# Antibody Fv edits against a bacterial GIY-YIG domain-containing protein

Target, a bacterial GIY-YIG domain-containing protein: MYYVYILKCANGKPYTGCTENLEERLERHNKGYVPATENRHPVGLVTHIVFSDKYKAFEFEKYLKSGSGRAFLNKHLI

Starting Fv, with heavy (HC) and light (LC) chains each numbered sequentially: VH: EVQLVESGGGLVQPGGSLRLSCAASGFSIYDVFMHWVRQAPGKGLEWVARILPVLGVTRYADSVKGRFTISADTSKNTAYLQMNSLRAEDTAVYYCSRDFISNGEDKGVWGQGTLVTVSS VL: DIQMTQSPSSLSASVGDRVTITCRASQDIYSYLAWYQQKPGKAPKLLIYSKGRLQSGVPSRFSGSRSGTDFTLTISSLQPEDFATYYCQQDKSPRRTFGQGTKVEIK

A model of the two together, with the target as the first chain:
């Protein structure tokens, strides 16, 4: 299974990621081992979306990081 | 104030059962790793179990696997340790702890512990 | 499971001494090691976490270092309040393991 996940960060801006192992990835974020979020703590998991298809998960992550995707994320996912 | 408070310890006979509670305040347990760690009298620390409540993913030490169950109720902000088929060697102070997280509260968070005594 | 072999099991030292405690992992854990201090009747207290980072509020006389799978906790100038038992813990694996502990006694 592939996870597209959204964290709420201290600076108010969401972080979007994609992983096959959400447990491991959340631990890394929580412990400050992920450079993109290490200076944005505290972080909190807001939403995670499960895909069986790797390609669909990657495309959805890419979409959420686009301008229109951020609007969708802010309106519907957080 | 961030705090963990364990409860439910006591005296129990071998083969018996006991449920420990770990009530958290000052933070949500939803997306953080919660642990149970025990310490037999005069002995070192032994990790027992962990849970990530948001996913329900659990991990156990071999010494307790199949006998103990860690769980969480996020609506009560509480983790639990159900201990079955208790043995004398399970006698210990049981601590709950939250993993260190990289935030403005960068302290390790531990409760004060609850004593479980397994004796005839 | 990853075994953590801690040494010595106990030591005695004078105030002002430099004290070192060693912890060896049975396999590569990168920098994913924490050090805890525990005083009698109290819960463990985090001193040092991954990459030798010092927890907030811990005195600068405490430091951690790594050489391969060997990790060292150093107290540069032992103080009376440093009488305690010290534990290493690996956090590389979801199944955490602790060293056996080192009791530091003040002469």
């Amino acid at each position: 299974m592939y996870y597209v996940y959204i964290l709420k960060c201290a600076n108010g801006k969401p972080y979007t990621g994609c992983t096959e192992n959400l447990e491991e990835r959340l631990e890394r974020h929580n412990k400050g081992y992920v450079p993109a979020t290490e200076n944005r703590h505290p972080v909190g998991l807001v939403t995670h979306i499960v895909f069986s298809d790797k390609y669909k998960a990657f495309e959805f992550e890419k979409y959420l990081k686009s301008g229109s995707g951020r609007a969708f994320l802010n309106k519907h996912l957080i | 104030e961030v705090q963990l408070v364990e409860s439910g310890g006591g005296l129990v006979q071998p083969g018996g059962s006991l449920r420990l509670s770990c009530a958290a305040s000052g933070f949500s347990i939803y997306d953080v790793f919660m642990h149970w760690v025990r310490q037999a009298p005069g002995k070192g620390l032994e990790w027992v179990a962990r849970i990530l409540p948001v996913l329900g993913v659990t991990r156990y030490a071999d010494s307790v696997k199949g006998r103990f169950t860690i769980s969480a109720d996020t609506s009560k902000n509480t983790a639990y340790l159900q201990m079955n088929s208790l043995r004398a060697e399970d006698t210990a102070v049981y601590y709950c702890s939250r993993d260190f997280i990289s935030n403005g509260e960068d302290k390790g968070v531990w409760g004060q512990g609850t004593l479980v005594t397994v004796s005839s | 499971d990853i075994q953590m072999t801690q040494s010595p099991s106990s030591l005695s030292a004078s105030v002002g001494d430099r004290v070192t405690i060693t912890c060896r992992a049975s396999q590569d854990i990168y920098s994913y090691l924490a050090w805890y201090q525990q005083k009698p009747g109290k819960a463990p207290k985090l001193l040092i976490y991954s990459k030798g980072r010092l927890q907030s509020g811990v005195p600068s006389r405490f430091s951690g270092s790594r050489s391969g799978t060997d990790f060292t906790l150093t107290i540069s100038s032992l103080q009376p309040e440093d009488f305690a038992t010290y534990y290493c813990q690996q956090d590389k694996s979801p199944r955490r393991t602790f060293g056996q502990g080192t009791k530091v006694e003040i002469k």

All structures and binding changes described here were computed, and none was measured.

## Step 1: HC D99->G / LC Y32->L

Relative to the starting design, predicted binding deteriorated sharply with HC D99->G / LC Y32->L. HC D99, in CDR-H3, had formed a salt bridge with target K31, while LC Y32, in CDR-L1, had rested against target Y33. Glycine removed the charge and leucine the aromatic ring. The variant could not be placed reliably on the target, and either loss may have been responsible.

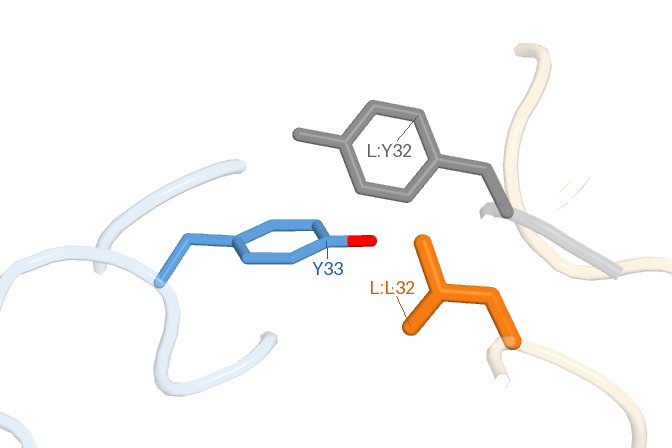
LC Y32->L beside target Y33, with the old side chain gray, the new one orange and target residues blue. Only one of the repeated predictions is pictured each time, with dashes for its possible hydrogen bonds; the text follows the consensus of the predictions, so the two can differ.

## Step 2: HC L55->N

With HC L55->N, the binder was expected to bind far less tightly. This CDR-H2 leucine had lain against target L22 and E23 on a helix and H48 on a strand. Asparagine is similar in size but polar, and the variant had no dependable binding geometry. Because the edit stood alone, it suggested that this patch needed a nonpolar side chain.

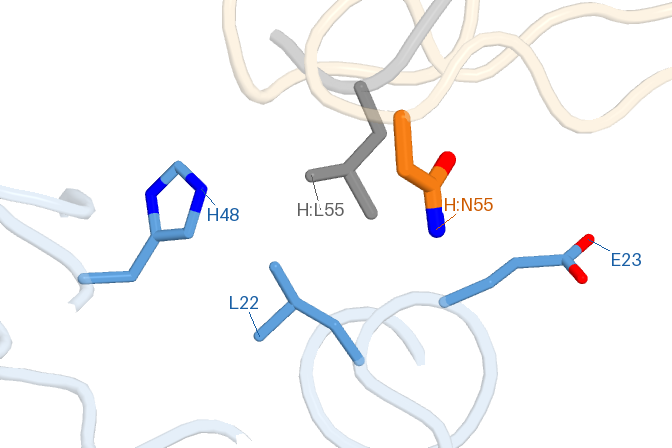
HC L55->N with target L22, E23 and H48.

## Step 3: HC R59->K / LC R96->N

Predicted binding dropped steeply given HC R59->K / LC R96->N. The arginines, in CDR-H2 and CDR-L3, had paired with target E23 and E27 respectively, one helical turn apart. Lysine kept the first charge but offered fewer hydrogen-bond donors, and asparagine erased the second. Weaker pairing with the acidic helix was a plausible cause, although the modelled complex was too uncertain to show it.

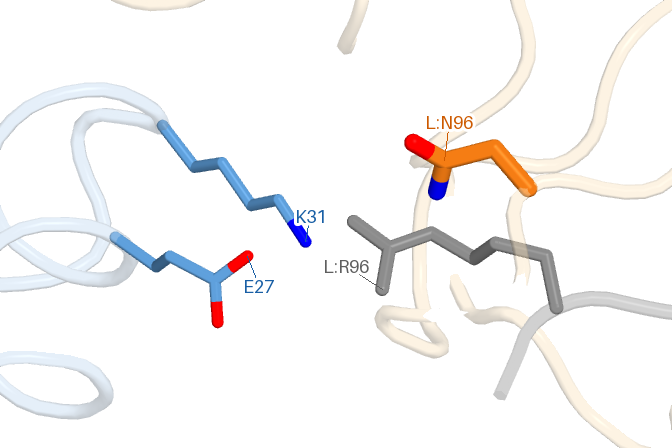
LC R96->N with target E27 and K31.

## Step 4: HC L52->Y / LC D91->S

With the starting design still the baseline, HC L52->Y / LC D91->S lowered predicted affinity. In CDR-H2, the larger tyrosine met target L26 where leucine had met E23. In CDR-L3, serine gave up the salt bridge to target K31 and only grazed E27 and Y33. HC D31 also lost its hydrogen bonds to target N30 and L45, and HC L55 left H48. The missing charge, the added bulk or both could have unsettled the fit.

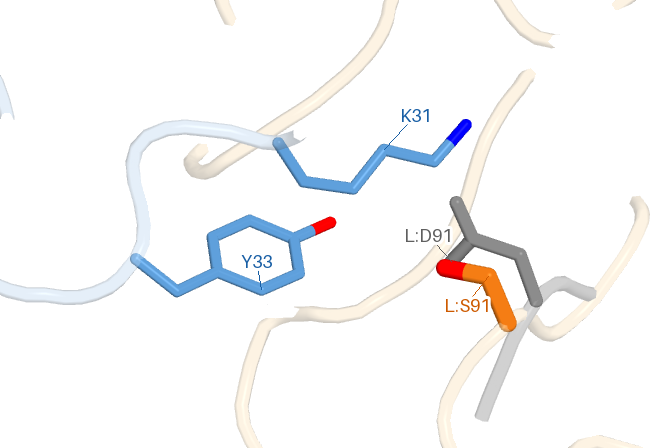
LC D91->S with target K31 and Y33.

## Step 5: HC D31->N

Predicted binding improved with HC D31->N, which became the best design so far. The CDR-H1 asparagine kept both of the aspartate's hydrogen bonds, one from its own backbone to target N30 and one to the backbone of target L45, and added contact with G44. HC L52 and L55 shifted onto target L26, giving up E23 and H48 respectively, while HC S102 lost a hydrogen bond to H41. A neutral amide probably suited the target strand because it can both donate and accept hydrogen bonds without burying a charge.

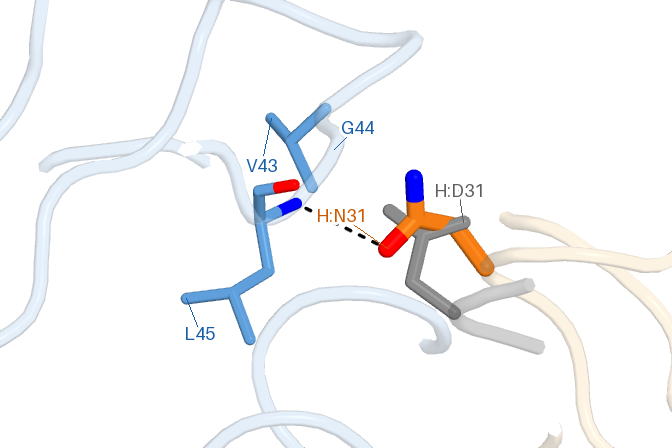
HC D31->N with target V43, G44 and L45.

## Step 6: HC F33->D / LC R96->G

With HC F33->D / LC R96->G, much weaker binding was expected than for the best design so far. HC F33, in CDR-H1, had covered target E23 and E27. Aspartate brought negative charge toward those acids just as glycine removed the LC arginine that paired with E27. No credible arrangement emerged, consistent with repulsion and lost packing.

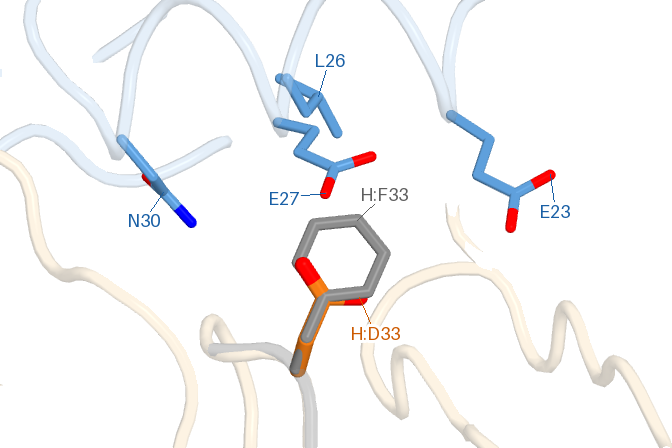
HC F33->D, laid onto the earlier design's pose, with target E23, L26, E27 and N30.

## Step 7: HC S102->Y

Given HC S102->Y, predicted binding stayed about level, and the edit was not kept. Like serine, the CDR-H3 tyrosine made a main-chain hydrogen bond with target N30 and touched K31 and H41. It also reached target G32 and E38, its backbone bonded to H41, and HC N103 gained a hydrogen bond to the E38 backbone. The target loop evidently had room for a ring, but the contacts did not explain why there was no gain.

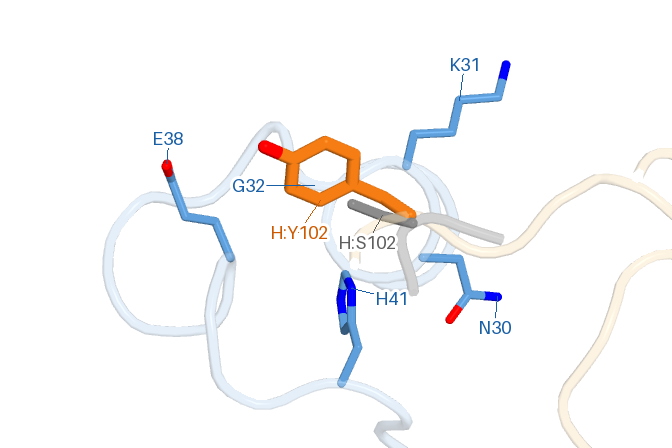
HC S102->Y with target N30, K31, G32, E38 and H41.

## Step 8: HC F33->R / LC Y32->V

Against the best design so far, HC F33->R / LC Y32->V greatly lowered predicted affinity. The edits removed the rings that had lain on target E23 and E27 and on target Y33, and the complex became too uncertain to interpret. Arginine might seem a match for two glutamates, but HC R50, HC R59 and LC R96 already served them. Crowded positive charge or lost aromatic surface may have been the cost.

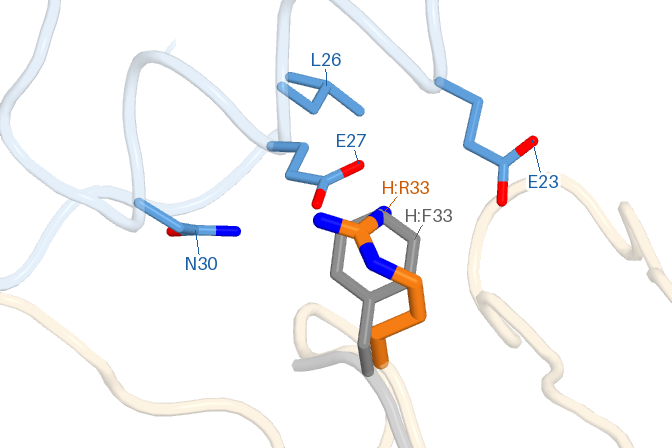
HC F33->R with target E23, L26, E27 and N30.

## Step 9: HC L55->S / LC D91->S

Predicted binding deteriorated severely with HC L55->S / LC D91->S. The leucine had been touching target L22, E23 and L26, and the aspartate had paired with target K31. Serine could supply neither the hydrophobic bulk nor the charge, and no settled complex was found. This agreed with steps 2 and 4 without separating the two effects.

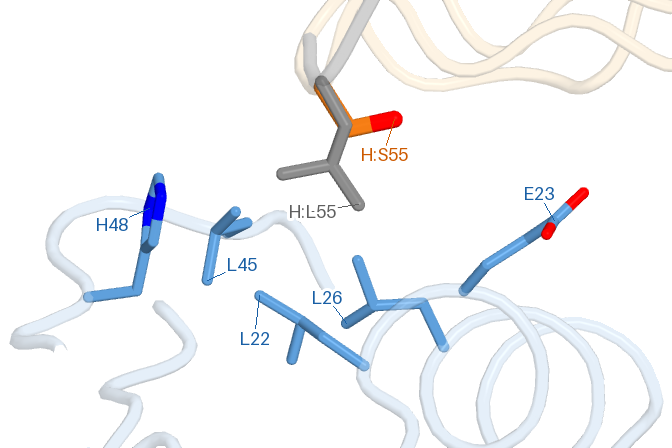
HC L55->S, laid onto the earlier design's pose, with target L22, E23, L26, L45 and H48.

## Step 10: HC R50->K / LC R96->G

With HC R50->K / LC R96->G, the binder was expected to hold the target far less tightly. The CDR-H2 lysine preserved the salt bridges to target E23 and E27, whereas glycine lost the LC bridge to E27 and made no lasting contact. Several new contacts, including those of LC D91 with target K31 and Y33, did not compensate, and HC L52 left target L26. The missing LC arginine was the likelier cause, though lysine may also have been a poorer partner for two carboxylates.

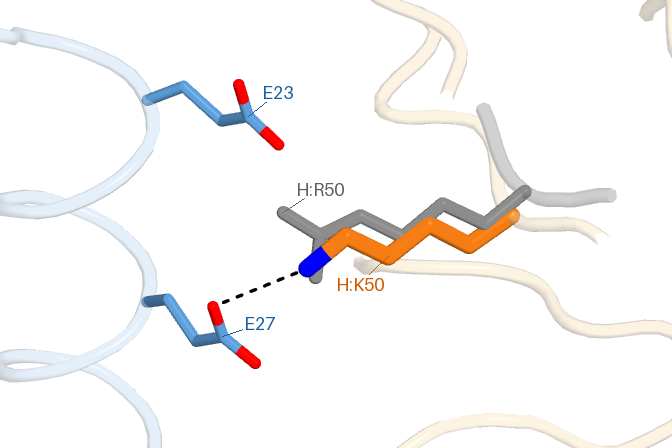
HC R50->K with target E23 and E27.

## Step 11: HC S102->H / LC D91->E

Predicted binding rose given HC S102->H / LC D91->E, and both edits were carried forward. Histidine kept the serine's contacts and made the same additions as tyrosine in step 7, including the bond from HC N103 to target E38. It also formed its own hydrogen bond to the E38 backbone. Glutamate maintained the salt bridge to target K31 with a longer reach. Since the tyrosine's packing had brought no benefit, the extra hydrogen bond or a better-placed carboxylate may have made the difference.

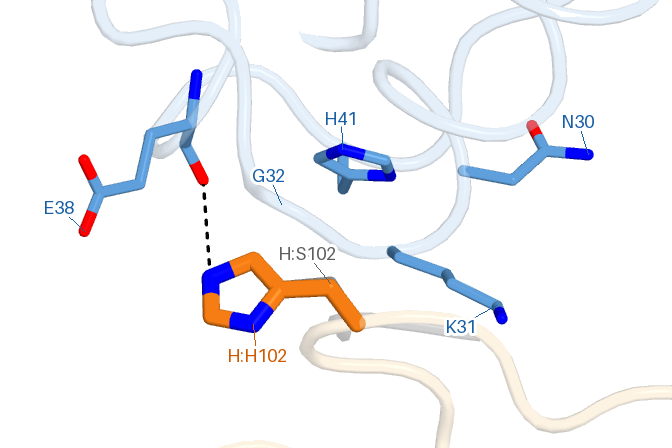
HC S102->H with target N30, K31, G32, E38 and H41.

## Step 12: HC F33->Y / LC R96->K

Measured against the best design so far, HC F33->Y / LC R96->K reduced predicted affinity. Tyrosine touched target L26 and E27 and added hydrogen bonding to the helix backbone at E23 and E27, while lysine retained the E27 salt bridge. A few contacts appeared elsewhere, but HC N31 lost target N30 and G44, and HC L52 lost L26. Even these conservative substitutions seemed to shift a close fit, and neither could be singled out.

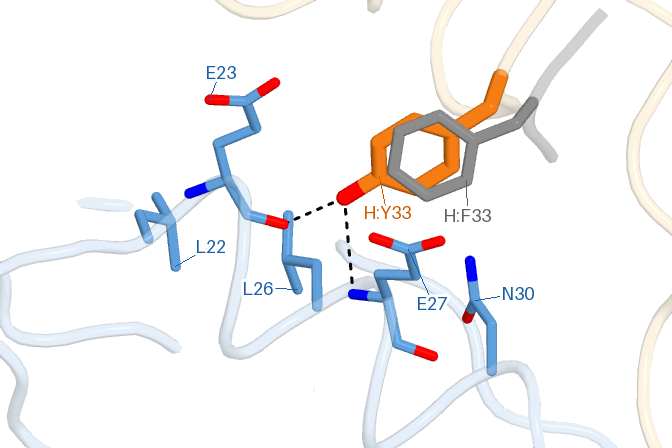
HC F33->Y with target L22, E23, L26, E27 and N30.

## Step 13: HC N31->D / LC S50->D

Predicted binding declined with HC N31->D / LC S50->D. The restored HC aspartate still bonded to the target L45 backbone but lost N30 and G44, and HC L52 and L55 withdrew from target L26. In CDR-L2, serine had hydrogen-bonded to and lain against target Y33, which aspartate scarcely reached. Step 5 suggested that the reversion accounted for at least part of the loss.

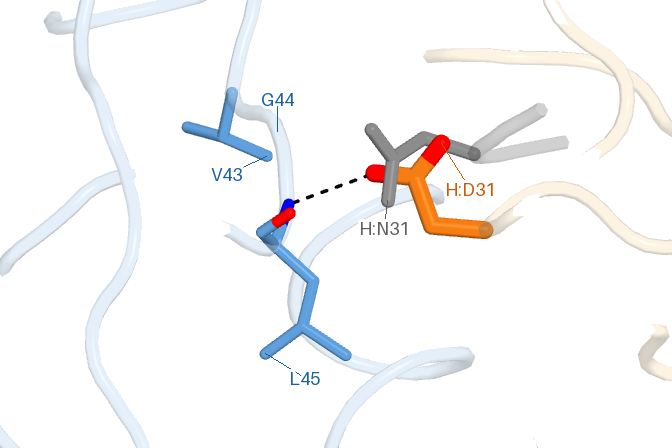
HC N31->D with target V43, G44 and L45.

## Step 14: HC F100->Y / HC N103->G

With HC F100->Y / HC N103->G, the binder was expected to bind more tightly, and both CDR-H3 edits were kept. Phenylalanine had only brushed target N30 and K31, whereas tyrosine settled against K31. Glycine surrendered the hydrogen bond to the target E38 backbone and made little contact. HC F33 gained target L26, HC L55 traded L26 for H48, and the LC S31 backbone bonded to target Y33, although HC N31 lost N30 and G44. Glycine's flexibility may have helped the tyrosine seat, but neither edit was tried alone.

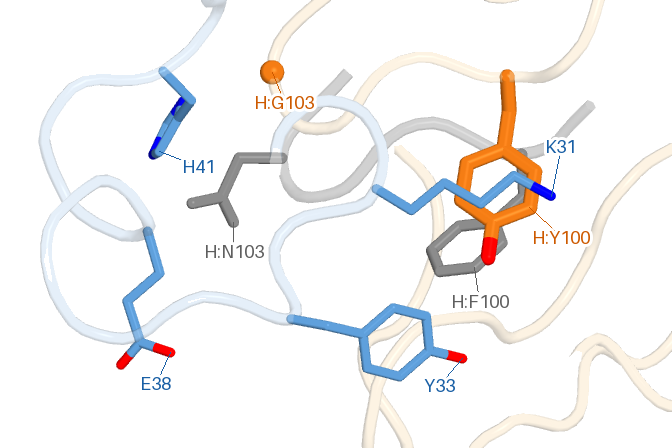
HC F100->Y / HC N103->G with target K31, Y33, E38 and H41.

## Step 15: HC F33->W / HC H102->P

Given HC F33->W / HC H102->P, predicted binding fell a long way. Tryptophan kept target L26 and E27 but exchanged E23 for N30, and HC L55 also left E23. Proline, which has no backbone NH, lost the main-chain bond to target N30 along with the histidine's contacts to G32 and E38. Lost hydrogen bonding and an oversized ring were both plausible causes.

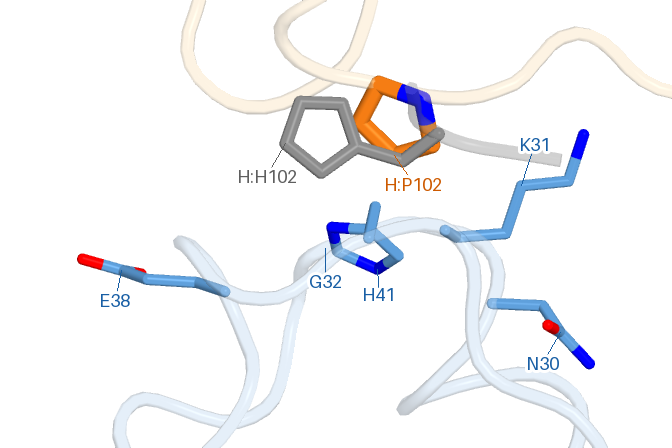
HC H102->P with target N30, K31, G32, E38 and H41.

## The resulting design

The best design overall came from step 14 and carried HC D31->N / HC F100->Y / HC S102->H / HC N103->G / LC D91->E. It was predicted to bind far better than the start, with a confidently modelled interface.

Final sequence: VH: EVQLVESGGGLVQPGGSLRLSCAASGFSIYNVFMHWVRQAPGKGLEWVARILPVLGVTRYADSVKGRFTISADTSKNTAYLQMNSLRAEDTAVYYCSRDYIHGGEDKGVWGQGTLVTVSS VL: DIQMTQSPSSLSASVGDRVTITCRASQDIYSYLAWYQQKPGKAPKLLIYSKGRLQSGVPSRFSGSRSGTDFTLTISSLQPEDFATYYCQQEKSPRRTFGQGTKVEIK

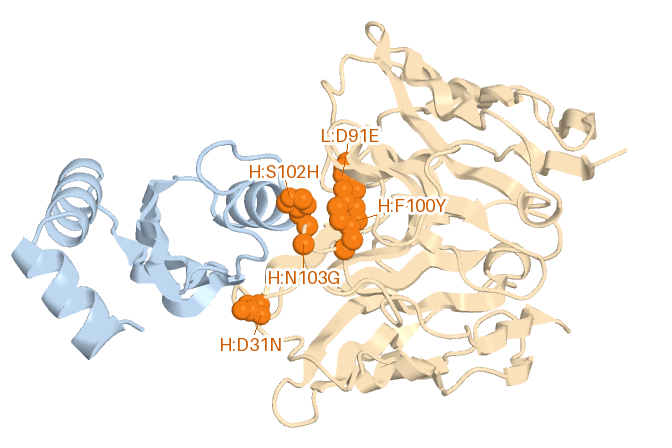
The final complex, with the target pale blue, the binder pale orange and side chains that differ from the start as orange spheres.

## What the target wants from a binder

The predictions favored charge pairing along the target helix: arginines at HC 50, HC 59 and LC 96 for target E23 and E27, and acids at HC 99 and LC 91 for target K31. Beside these, they favored nonpolar cover from HC F33, L52 and L55 over target L22, E23, L26 and H48.

At the edges, they favored a neutral amide at HC 31 against the target L45 backbone. The preferred CDR-H3 had Y100 on target K31, H102 bonding to the N30 and E38 backbones, and glycine at 103. Target Y33 was held by LC Y32 and its neighbors, and target E38 paired with LC K51 and R53.

The clearest thing to avoid was a polar residue at HC 55. Variants that removed a salt bridge, replaced HC F33, dropped the LC Y32 ring, or carried proline at HC 102 or aspartate at LC 50 were also disfavored, although each of those changes came with a second edit.